# Reshaping an antibody interface against PemK

The target is the growth inhibitor PemK: MIRGEIWTVAGGVYTTKTRPAVIVQDGLFDATLSVVVAPMTSHLLDAPLMRIRIPAGEGGLSGLDRDSDVMVDKLTAVRRSNVLARVGRLTSEQLVEVERSLMAFLGLAR

The starting antibody Fv, numbered sequentially along each chain, is: VH: EVQLVESGGGLVQPGGSLRLSCSASGFTFSNYAMHWVRQVPGKGLVWISFTNHNGLNIAYADSVRGRFIISRDNAKNTLYLEMNNLRGEDTAVYYCARQGRYIQDWGQGTLVTVSS VL: DIQLTQSPDSLAVSLGERATINCKSSQSLKDEDDDDIPNNWYQQRPGQPPRLLIHWTDTRASGVPDRFSGSGFGTDFTLTITSLQAEDVAIYYCQQNDYPSATFGQGTKLEIK

Predicted starting complex, target first:
């Protein structure tokens, strides 16, 4: 499980059912009992500062069946036991977009 | 090519035990959740057990809780089902199934018969 | 927990005709910020393991002919097989993942009339 990978997660406020989520926690902190993720949704919203669009079917890299948004406004911690299965990964460019949006959303980009 | 091969089925007396194995190949086993699903001959599919990608999250159907133990060995690409205190109602074909986003792939099944 | 009820329990359809199988869920797992939990369909030919046909309610799995289609919303889902062929004789199961478990419908047996 590596930062920028997409995994199926469960067991949180936004995960009473399973959904894909991007791992956003740095590997330096792999020993924690929980992991910070950005959940994904196929309910697309045109809000580019809070939603990063990930297309389906990009050579299977993302592993998504449908176009999906990374929801940076729904950042959450899940127990590692509730990380279920790997779906795919973001491209390096997509991960940079997620990182930039997280900085903006959290007020870290001055 | 994804392959799942179950083994360890057979005839067992009530109260007996069996251990089923599911050997996986053609994919990175440690990336996927796994299920056991059984089917009484001539009947429908019934879910019985689940494990997440690393074995830290495990669940059972009520009918087998306390009698069956799911486990996985990611170094050997193998899923296990230890079945104890077997009953006639446990007679079925047992399938292992791979889950990523959804249950994608199934093994061929192994028959367990519980009979006096 | 979710219960899935299929209808009919069995049907017989002439070669080349359309078969329709319905699946009703006891509840929807949808919320404001989330998609529906998708309905999946599996085919099980005699003596074979189940095979994924449809995932996410309407998306055909790889290698599945386009005569198979799925649709649905909320609690009501449908599998449609157009231009029925002899190899389509099987039992069809609808399914939903209700973490950590997986719920299957009781199955629908499809035969050639």
């Amino acid at each position: 499980m590596i930062r920028g990978e997409i995994w199926t997660v469960a067991g949180g406020v936004y995960t009473t059912k399973t959904r894909p989520a991007v791992i956003v926690q740095d590997g330096l902190f792999d020993a924690t009992l929980s992991v910070v993720v950005a959940p994904m949704t196929s309910h697309l919203l045109d809000a580019p500062l809070m939603r990063i669009r990930i297309p389906a079917g990009e050579g299977g890299l993302s592993g998504l069946d449908r176009d999906s948004d990374v929801m940076v406004d729904k950042l959450t911690a899940v127990r590692r036991s509730n990380v279920l299965a790997r779906v795919g990964r973001l491209t390096s460019e997509q991960l940079v977009e997620v990182e930039r949006s997280l900085m903006a959303f959290l007020g870290l980009a001055r | 090519e994804v392959q799942l091969v179950e083994s360890g089925g057979g005839l067992v007396q009530p109260g007996g035990s069996l251990r089923l194995s599911c050997s996986a190949s053609g994919f990175t086993f440690s990336n996927y959740a796994m299920h056991w699903v059984r089917q009484v001959p001539g009947k429908g599919l019934v879910w019985i057990s689940f494990t997440n990608h690393n074995g830290l999250n495990i669940a059972y159907a009520d009918s087998v809780r306390g009698r069956f133990i799911i486990s996985r060995d990611n170094a050997k690409n193998t899923l296990y089902l230890e079945m104890n205190n077997l009953r006639g109602e446990d007679t079925a074909v047992y399938y292992c199934a791979r889950q990523g986003r959804y249950i994608q792939d199934w093994g061929q099944g192994t028959l367990v018969t519980v009979s006096s | 927990d979710i219960q899935l009820t299929q209808s009919p329990d069995s049907l017989a359809v002439s070669l080349g005709e359309r078969a329709t199988i319905n699946c009703k869920s006891s509840q929807s797992l949808k919320d404001e910020d989330d998609d529906d939990i998708p309905n999946n369909w599996y085919q099980q030919r005699p003596g074979q393991p189940p095979r994924l046909l449809i995932h996410w309610t309407d998306t055909r799995a790889s290698g599945v002919p386009d005569r198979f289609s799925g649709s649905g919303f909320g609690t009501d889902f449908t599998l449609t097989i157009t231009s029925l062929q002899a190899e389509d004789v099987a039992i069809y199961y609808c399914q939903q993942n209700d973490y950590p478990s997986a719920t299957f419908g009781q199955g629908t047996k499809l035969e050639i009339k």

All structures and binding outcomes here are computational estimates, and none has been measured.

## The third loops and their neighbours

Should we change heavy arginine 101 to leucine and light aspartate 36 to asparagine, predicted recognition of PemK will improve. Heavy Leu101 keeps the arginine's contact with target Pro20 and also reaches target Val87, nonpolar partners that suit a leucine. Light residue 36, which only grazed target Lys17, now bonds to it through its backbone and hydrogen-bonds to target Ser42 and Arg66. Either mutation could be responsible, and both are carried forward.

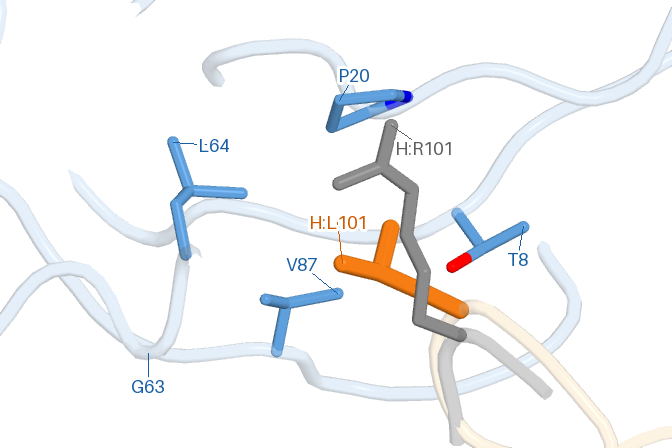
Heavy arginine 101 to leucine near target Pro20 and Val87, with the old side chain gray, the new one orange and target residues blue. The close-ups each come from a single predicted structure, whose polar contacts are dashed; the text counts only contacts that most of the models share.

My prediction is that light aspartate 98 to tyrosine, with light proline 100 to valine, strengthens binding. Neither old residue holds a steady contact. Light Tyr98 lies against target Thr16 and Lys17 and pairs backbones with target Thr18, while light Val100 meets the hydrophobic target Leu84. These gains apparently outweigh light Tyr99 losing target Ala10 and Asn82, and both mutations stay.

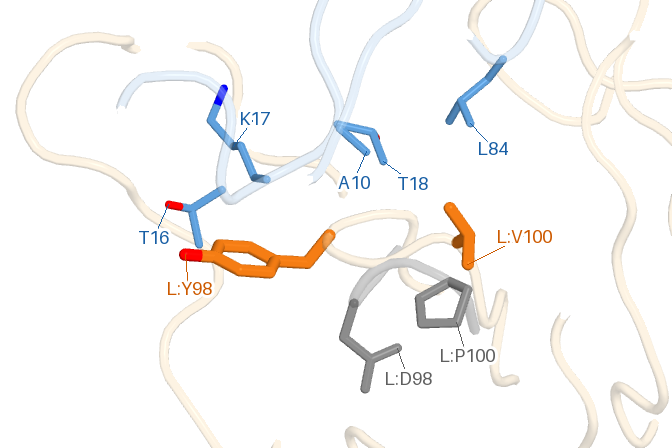
Light aspartate 98 to tyrosine and proline 100 to valine, near target Thr16, Lys17, Thr18 and Leu84.

With heavy asparagine 31 to aspartate and heavy glycine 100 to alanine, the modelled interaction gains strength over the best design so far. The contacts do not explain why, since the two positions hold target Arg86 and Thr8, respectively, as before. A negative charge near the arginine may help, or alanine may stiffen its loop. Both mutations are kept.

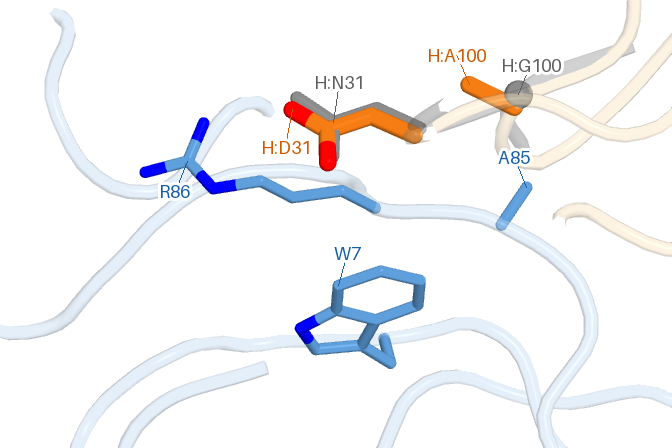
Heavy asparagine 31 to aspartate and glycine 100 to alanine, with target Trp7, Ala85 and Arg86.

## The first loops and their surroundings

If we introduce light aspartate 35 to isoleucine and light tyrosine 99 to leucine, we see looser predicted binding. Light Asp35 hydrogen-bonds to target Lys17, Thr41, Ser42 and His43, whereas isoleucine finds no lasting partner, perhaps fitting this polar patch poorly. Light residue 99 only brushes target Thr16 and Thr18 in either form. Neither mutation is kept.

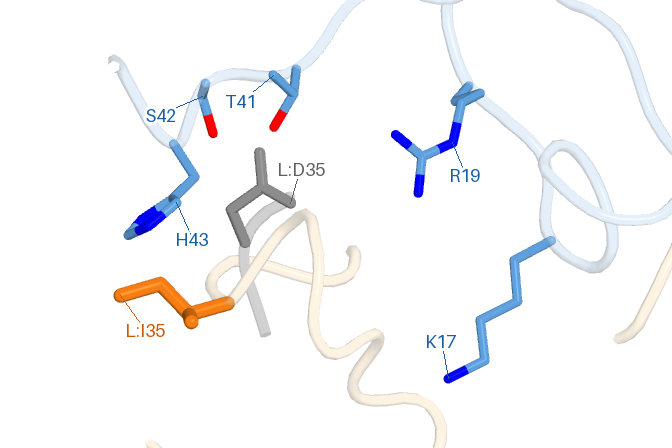
Light aspartate 35 to isoleucine, near target Thr41, Ser42 and His43.

Should we mutate heavy aspartate 31 to glycine and light asparagine 36 to glutamate, computed recognition will deteriorate. Glycine preserves the backbone bond to target Arg86 but has no side chain to rest against it. Light Glu36 keeps the hydrogen bond to target Ser42 but loses that to target Arg66, despite their opposite charges. Light Tyr98 also lets go of target Thr16 and Thr18, and the mutant is set aside.

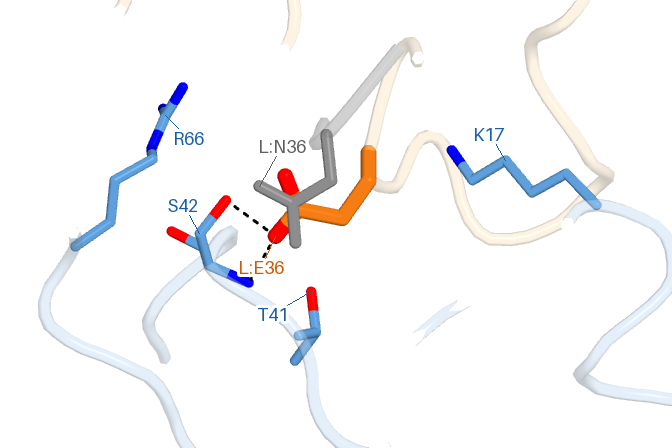
Light asparagine 36 to glutamate, near target Lys17, Ser42 and Arg66.

I expect that heavy alanine 33 to tyrosine, with heavy tyrosine 102 to phenylalanine, weakens binding greatly. Heavy Tyr33 presses on target Leu84, which alanine scarcely reached, but heavy Phe50 loses that same leucine, suggesting crowding. Heavy Phe102 lacks a hydroxyl, and the hydrogen bond to target Asp65 disappears. Both mutations are dropped.

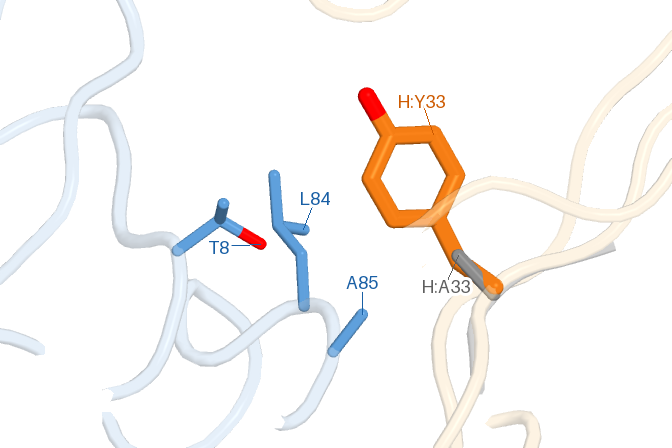
Heavy alanine 33 to tyrosine, near target Thr8, Leu84 and Ala85.

## Around target His43 and Arg66

The mutant combining heavy leucine 56 to serine and light threonine 59 to serine roughly keeps the predicted strength of the best design so far. Heavy Ser56 still touches target Ser81, and light Ser59 retains a hydroxyl and the hydrogen bond to target Arg66. The trimmed carbons seem to matter little, and the design stays as it is.

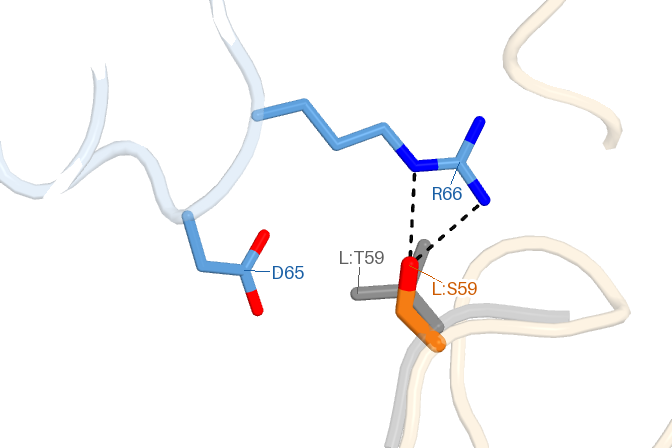
Light threonine 59 to serine, near target Asp65 and Arg66.

If we introduce light aspartate 35 to alanine and light threonine 59 to glutamine, modelled binding loosens. Alanine touches target His43 without the aspartate's hydrogen bonds, and glutamine leans on target Arg66 instead of bonding to it. Light Asp33 also loses its salt bridge to target Arg19. The cost cannot be assigned to one mutation, and neither is kept.

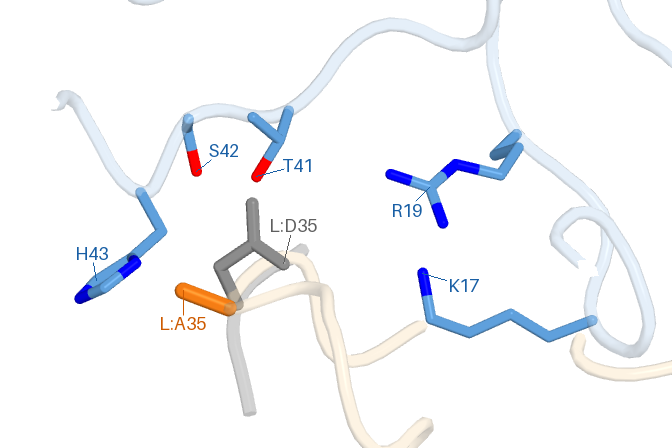
Light aspartate 35 to alanine, near target Arg19, Ser42 and His43.

Should we change light aspartate 34 to tyrosine and light valine 100 to aspartate, recognition is predicted to deteriorate. The tyrosine gives up only a faint contact with target His43. Light Asp100 abandons target Leu84, plausibly because a charged group makes a poor partner for leucine, and nearby light Asn97 loses its backbone bond to target Thr18. The pair is discarded.

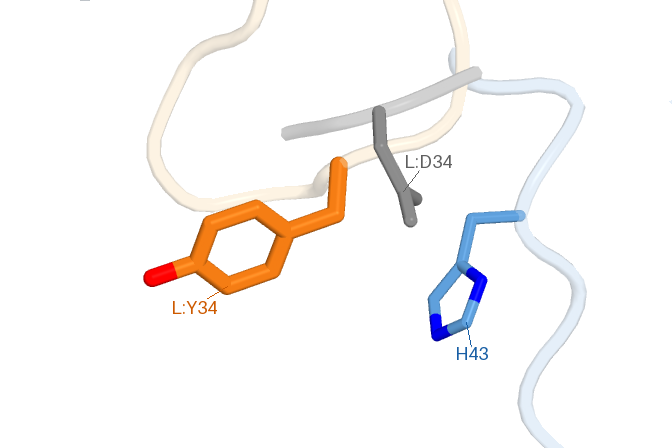
Light aspartate 34 to tyrosine, near target His43.

My prediction is that heavy aspartate 31 to tryptophan, with light aspartate 35 to asparagine, leaves binding about unchanged. Tryptophan maintains both the backbone bond and the packing with target Arg86, so a negative charge looks unnecessary there. Light Asn35 stays against target His43 and trades the aspartate's hydrogen bonds for a backbone bond to target Arg66. Neither is adopted.

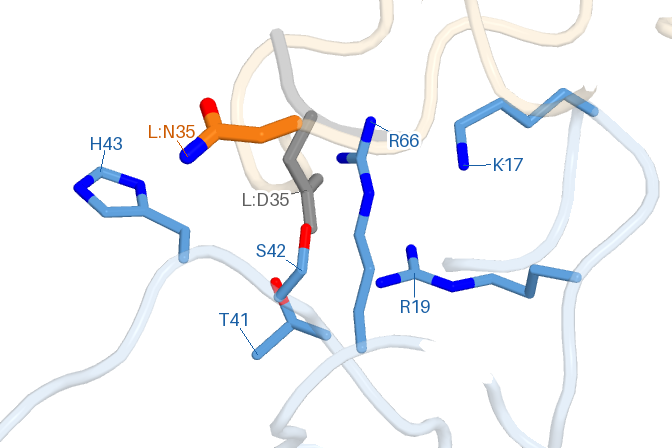
Light aspartate 35 to asparagine, near target Ser42, His43 and Arg66.

With light aspartate 35 to tyrosine and light tyrosine 99 to tryptophan, the computed interaction loses strength against the best design so far. Light Tyr35 keeps only the contact with target His43, while light Trp99 still just skims target Thr16 and Thr18. Light Pro38 and Tyr98 slip off target Lys17 and Thr16, respectively, so the added bulk may disturb its neighbours. This mutant is dropped.

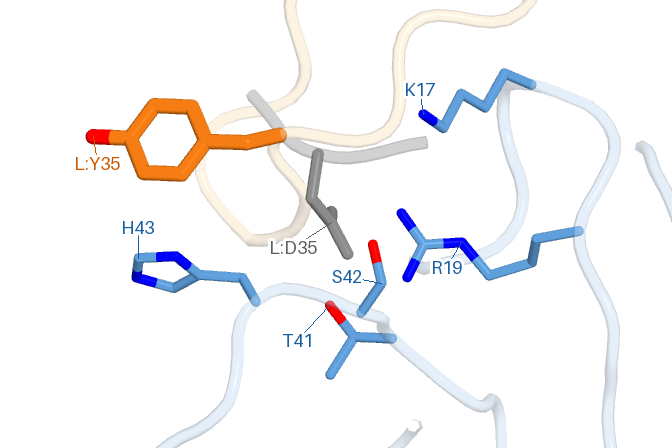
Light aspartate 35 to tyrosine, near target Lys17, Ser42 and His43.

If we introduce light aspartate 35 to asparagine and light threonine 59 to alanine, predicted binding holds about steady. Asparagine hardly reaches target His43, and alanine sits against target Arg66 without bonding to it. The old hydrogen bonds at both positions therefore appear dispensable, though the mutant earns no place over the best design so far.

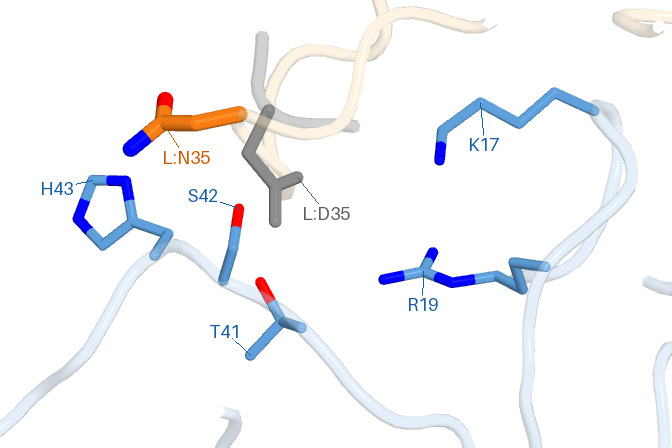
Light aspartate 35 to asparagine, near target Thr41, Ser42 and His43.

## The second heavy loop and the first light loop

Should we mutate heavy aspartate 31 to asparagine and heavy asparagine 57 to proline, modelled recognition will deteriorate sharply. Heavy Asn31 restores the starting residue with the same contacts to target Arg86. Heavy Pro57 still touches target Ser81 but loses the hydrogen bonds to its backbone and to target Asn82. Proline cannot donate such bonds and may distort the loop, making it the likelier cause. Both mutations are rejected.

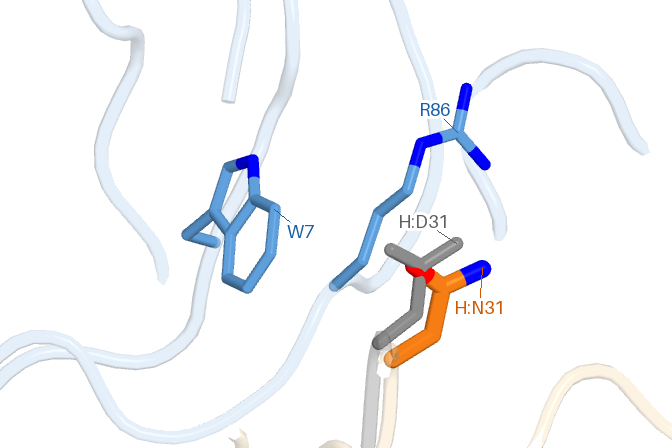
Heavy aspartate 31 to asparagine, near target Trp7 and Arg86.

I expect that heavy alanine 33 to leucine, with heavy histidine 53 to asparagine, weakens binding. Heavy Asn53 reproduces the histidine's contacts with target Trp7 and Leu84. Heavy Leu33 now reaches target Leu84 fully, but heavy Phe50 and light Val100 both lose it. Again, a larger residue here seems to displace existing partners, and neither mutation stays.

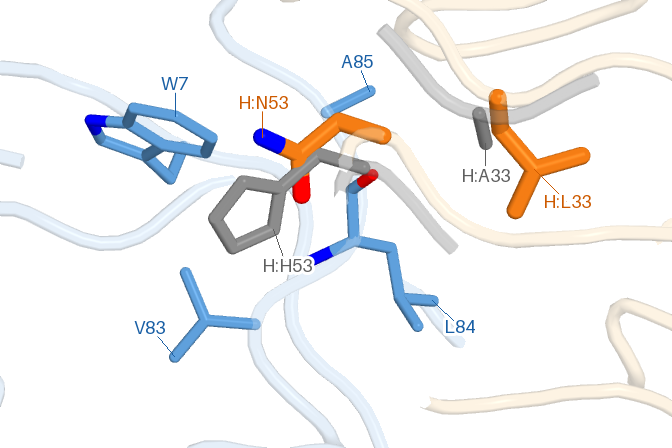
Heavy histidine 53 to asparagine and alanine 33 to leucine, near target Trp7 and Leu84.

The mutant carrying light leucine 29 to methionine and light aspartate 34 to asparagine about matches the predicted strength of the best design so far. Methionine loses a glancing contact with target Lys17, while asparagine settles closer against target His43. Even a new salt bridge from light Asp35 to target Arg19 brings no net gain, so the pair is not retained.

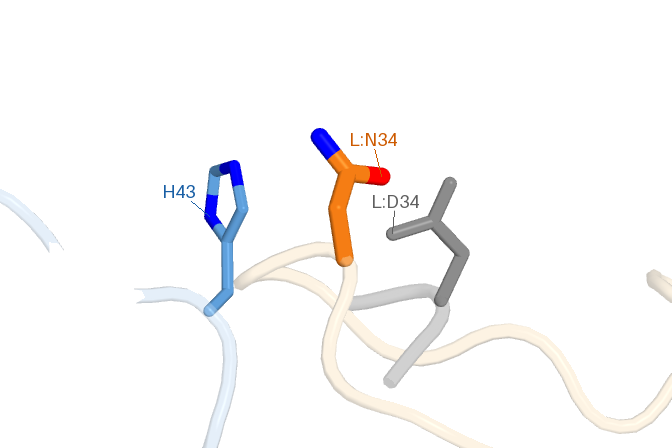
Light aspartate 34 to asparagine, near target His43.

If we introduce heavy asparagine 52 to threonine and light threonine 59 to arginine, we see looser computed binding. The shorter heavy Thr52 still touches target Leu84 but no longer bonds to the backbone of target Ser81 and Val83. Light Arg59 bonds to the backbone of target Asp65, yet puts a positive charge beside target Arg66, and heavy Tyr102 loses its own bond to that aspartate. Either mutation could hurt, and both are dropped.

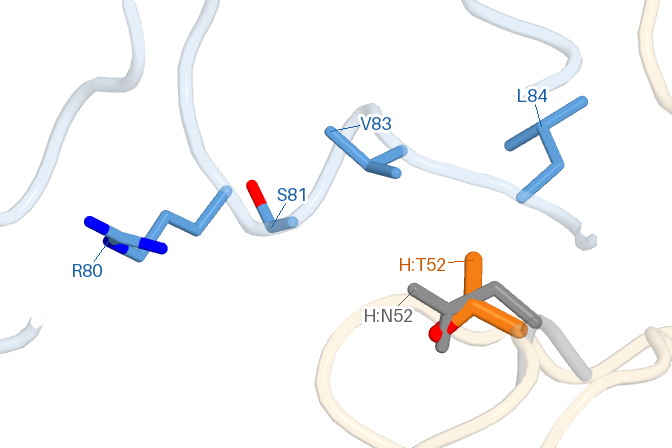
Heavy asparagine 52 to threonine, near target Ser81, Val83 and Leu84.

Should we change light aspartate 35 to alanine and light tyrosine 99 to phenylalanine, predicted recognition will continue essentially unaltered. Alanine keeps the backbone bond to target Lys17 and the contact with target His43, while phenylalanine remains as peripheral as tyrosine. Light Asp33 and Asn36 pick up bonds to target Thr41 and the Ser42 backbone, perhaps covering for the missing aspartate. These mutations are not adopted.

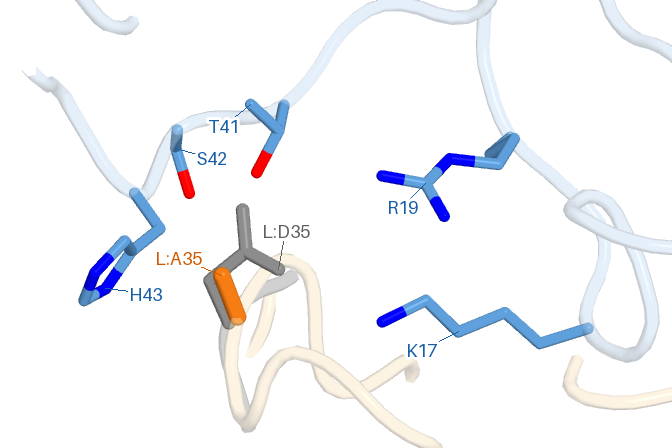
Light aspartate 35 to alanine, near target Lys17, Thr41, Ser42 and His43.

## The whole interface

The best design overall is predicted to bind far better than the start. It carries heavy Asp31, Ala100 and Leu101 with light Asn36, Tyr98 and Val100: VH: EVQLVESGGGLVQPGGSLRLSCSASGFTFSDYAMHWVRQVPGKGLVWISFTNHNGLNIAYADSVRGRFIISRDNAKNTLYLEMNNLRGEDTAVYYCARQALYIQDWGQGTLVTVSS VL: DIQLTQSPDSLAVSLGERATINCKSSQSLKDEDDDNIPNNWYQQRPGQPPRLLIHWTDTRASGVPDRFSGSGFGTDFTLTITSLQAEDVAIYYCQQNYYVSATFGQGTKLEIK

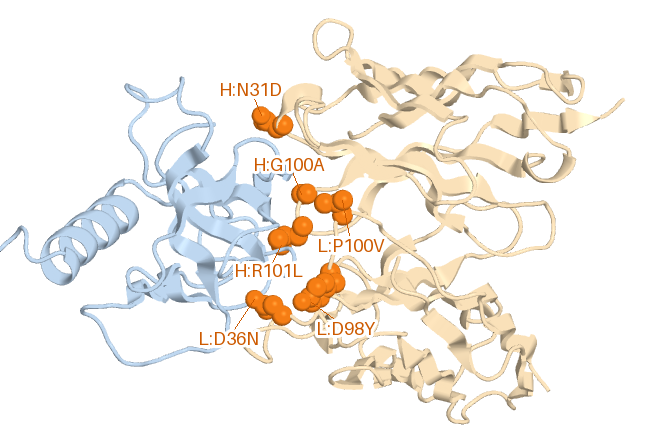
The final complex, with PemK pale blue, the antibody pale orange and side chains that differ from the start as orange spheres.

The predictions favor nonpolar partners for PemK's nonpolar residues: heavy Phe50 and light Val100 at target Leu84, and heavy Leu101 at target Pro20. They also favor an aromatic light Tyr98 along target Thr16 to Thr18, and a side chain at heavy 31 that can lie against target Arg86. The polar groups to preserve are heavy Asn52 and Asn57 along target Ser81 to Val83, heavy Tyr102 at target Asp65, and light Asn36 at target Ser42 and Arg66.

Because the mutations come in pairs, these individual roles remain inferences. With that caution, the predictions favor keeping heavy 33 small and avoiding proline at heavy 57, negative charge at light 36 or 100, bulky hydrophobic residues at light 35 and long side chains at light 59. Those last two positions can accept other compact residues, even at the price of hydrogen bonds.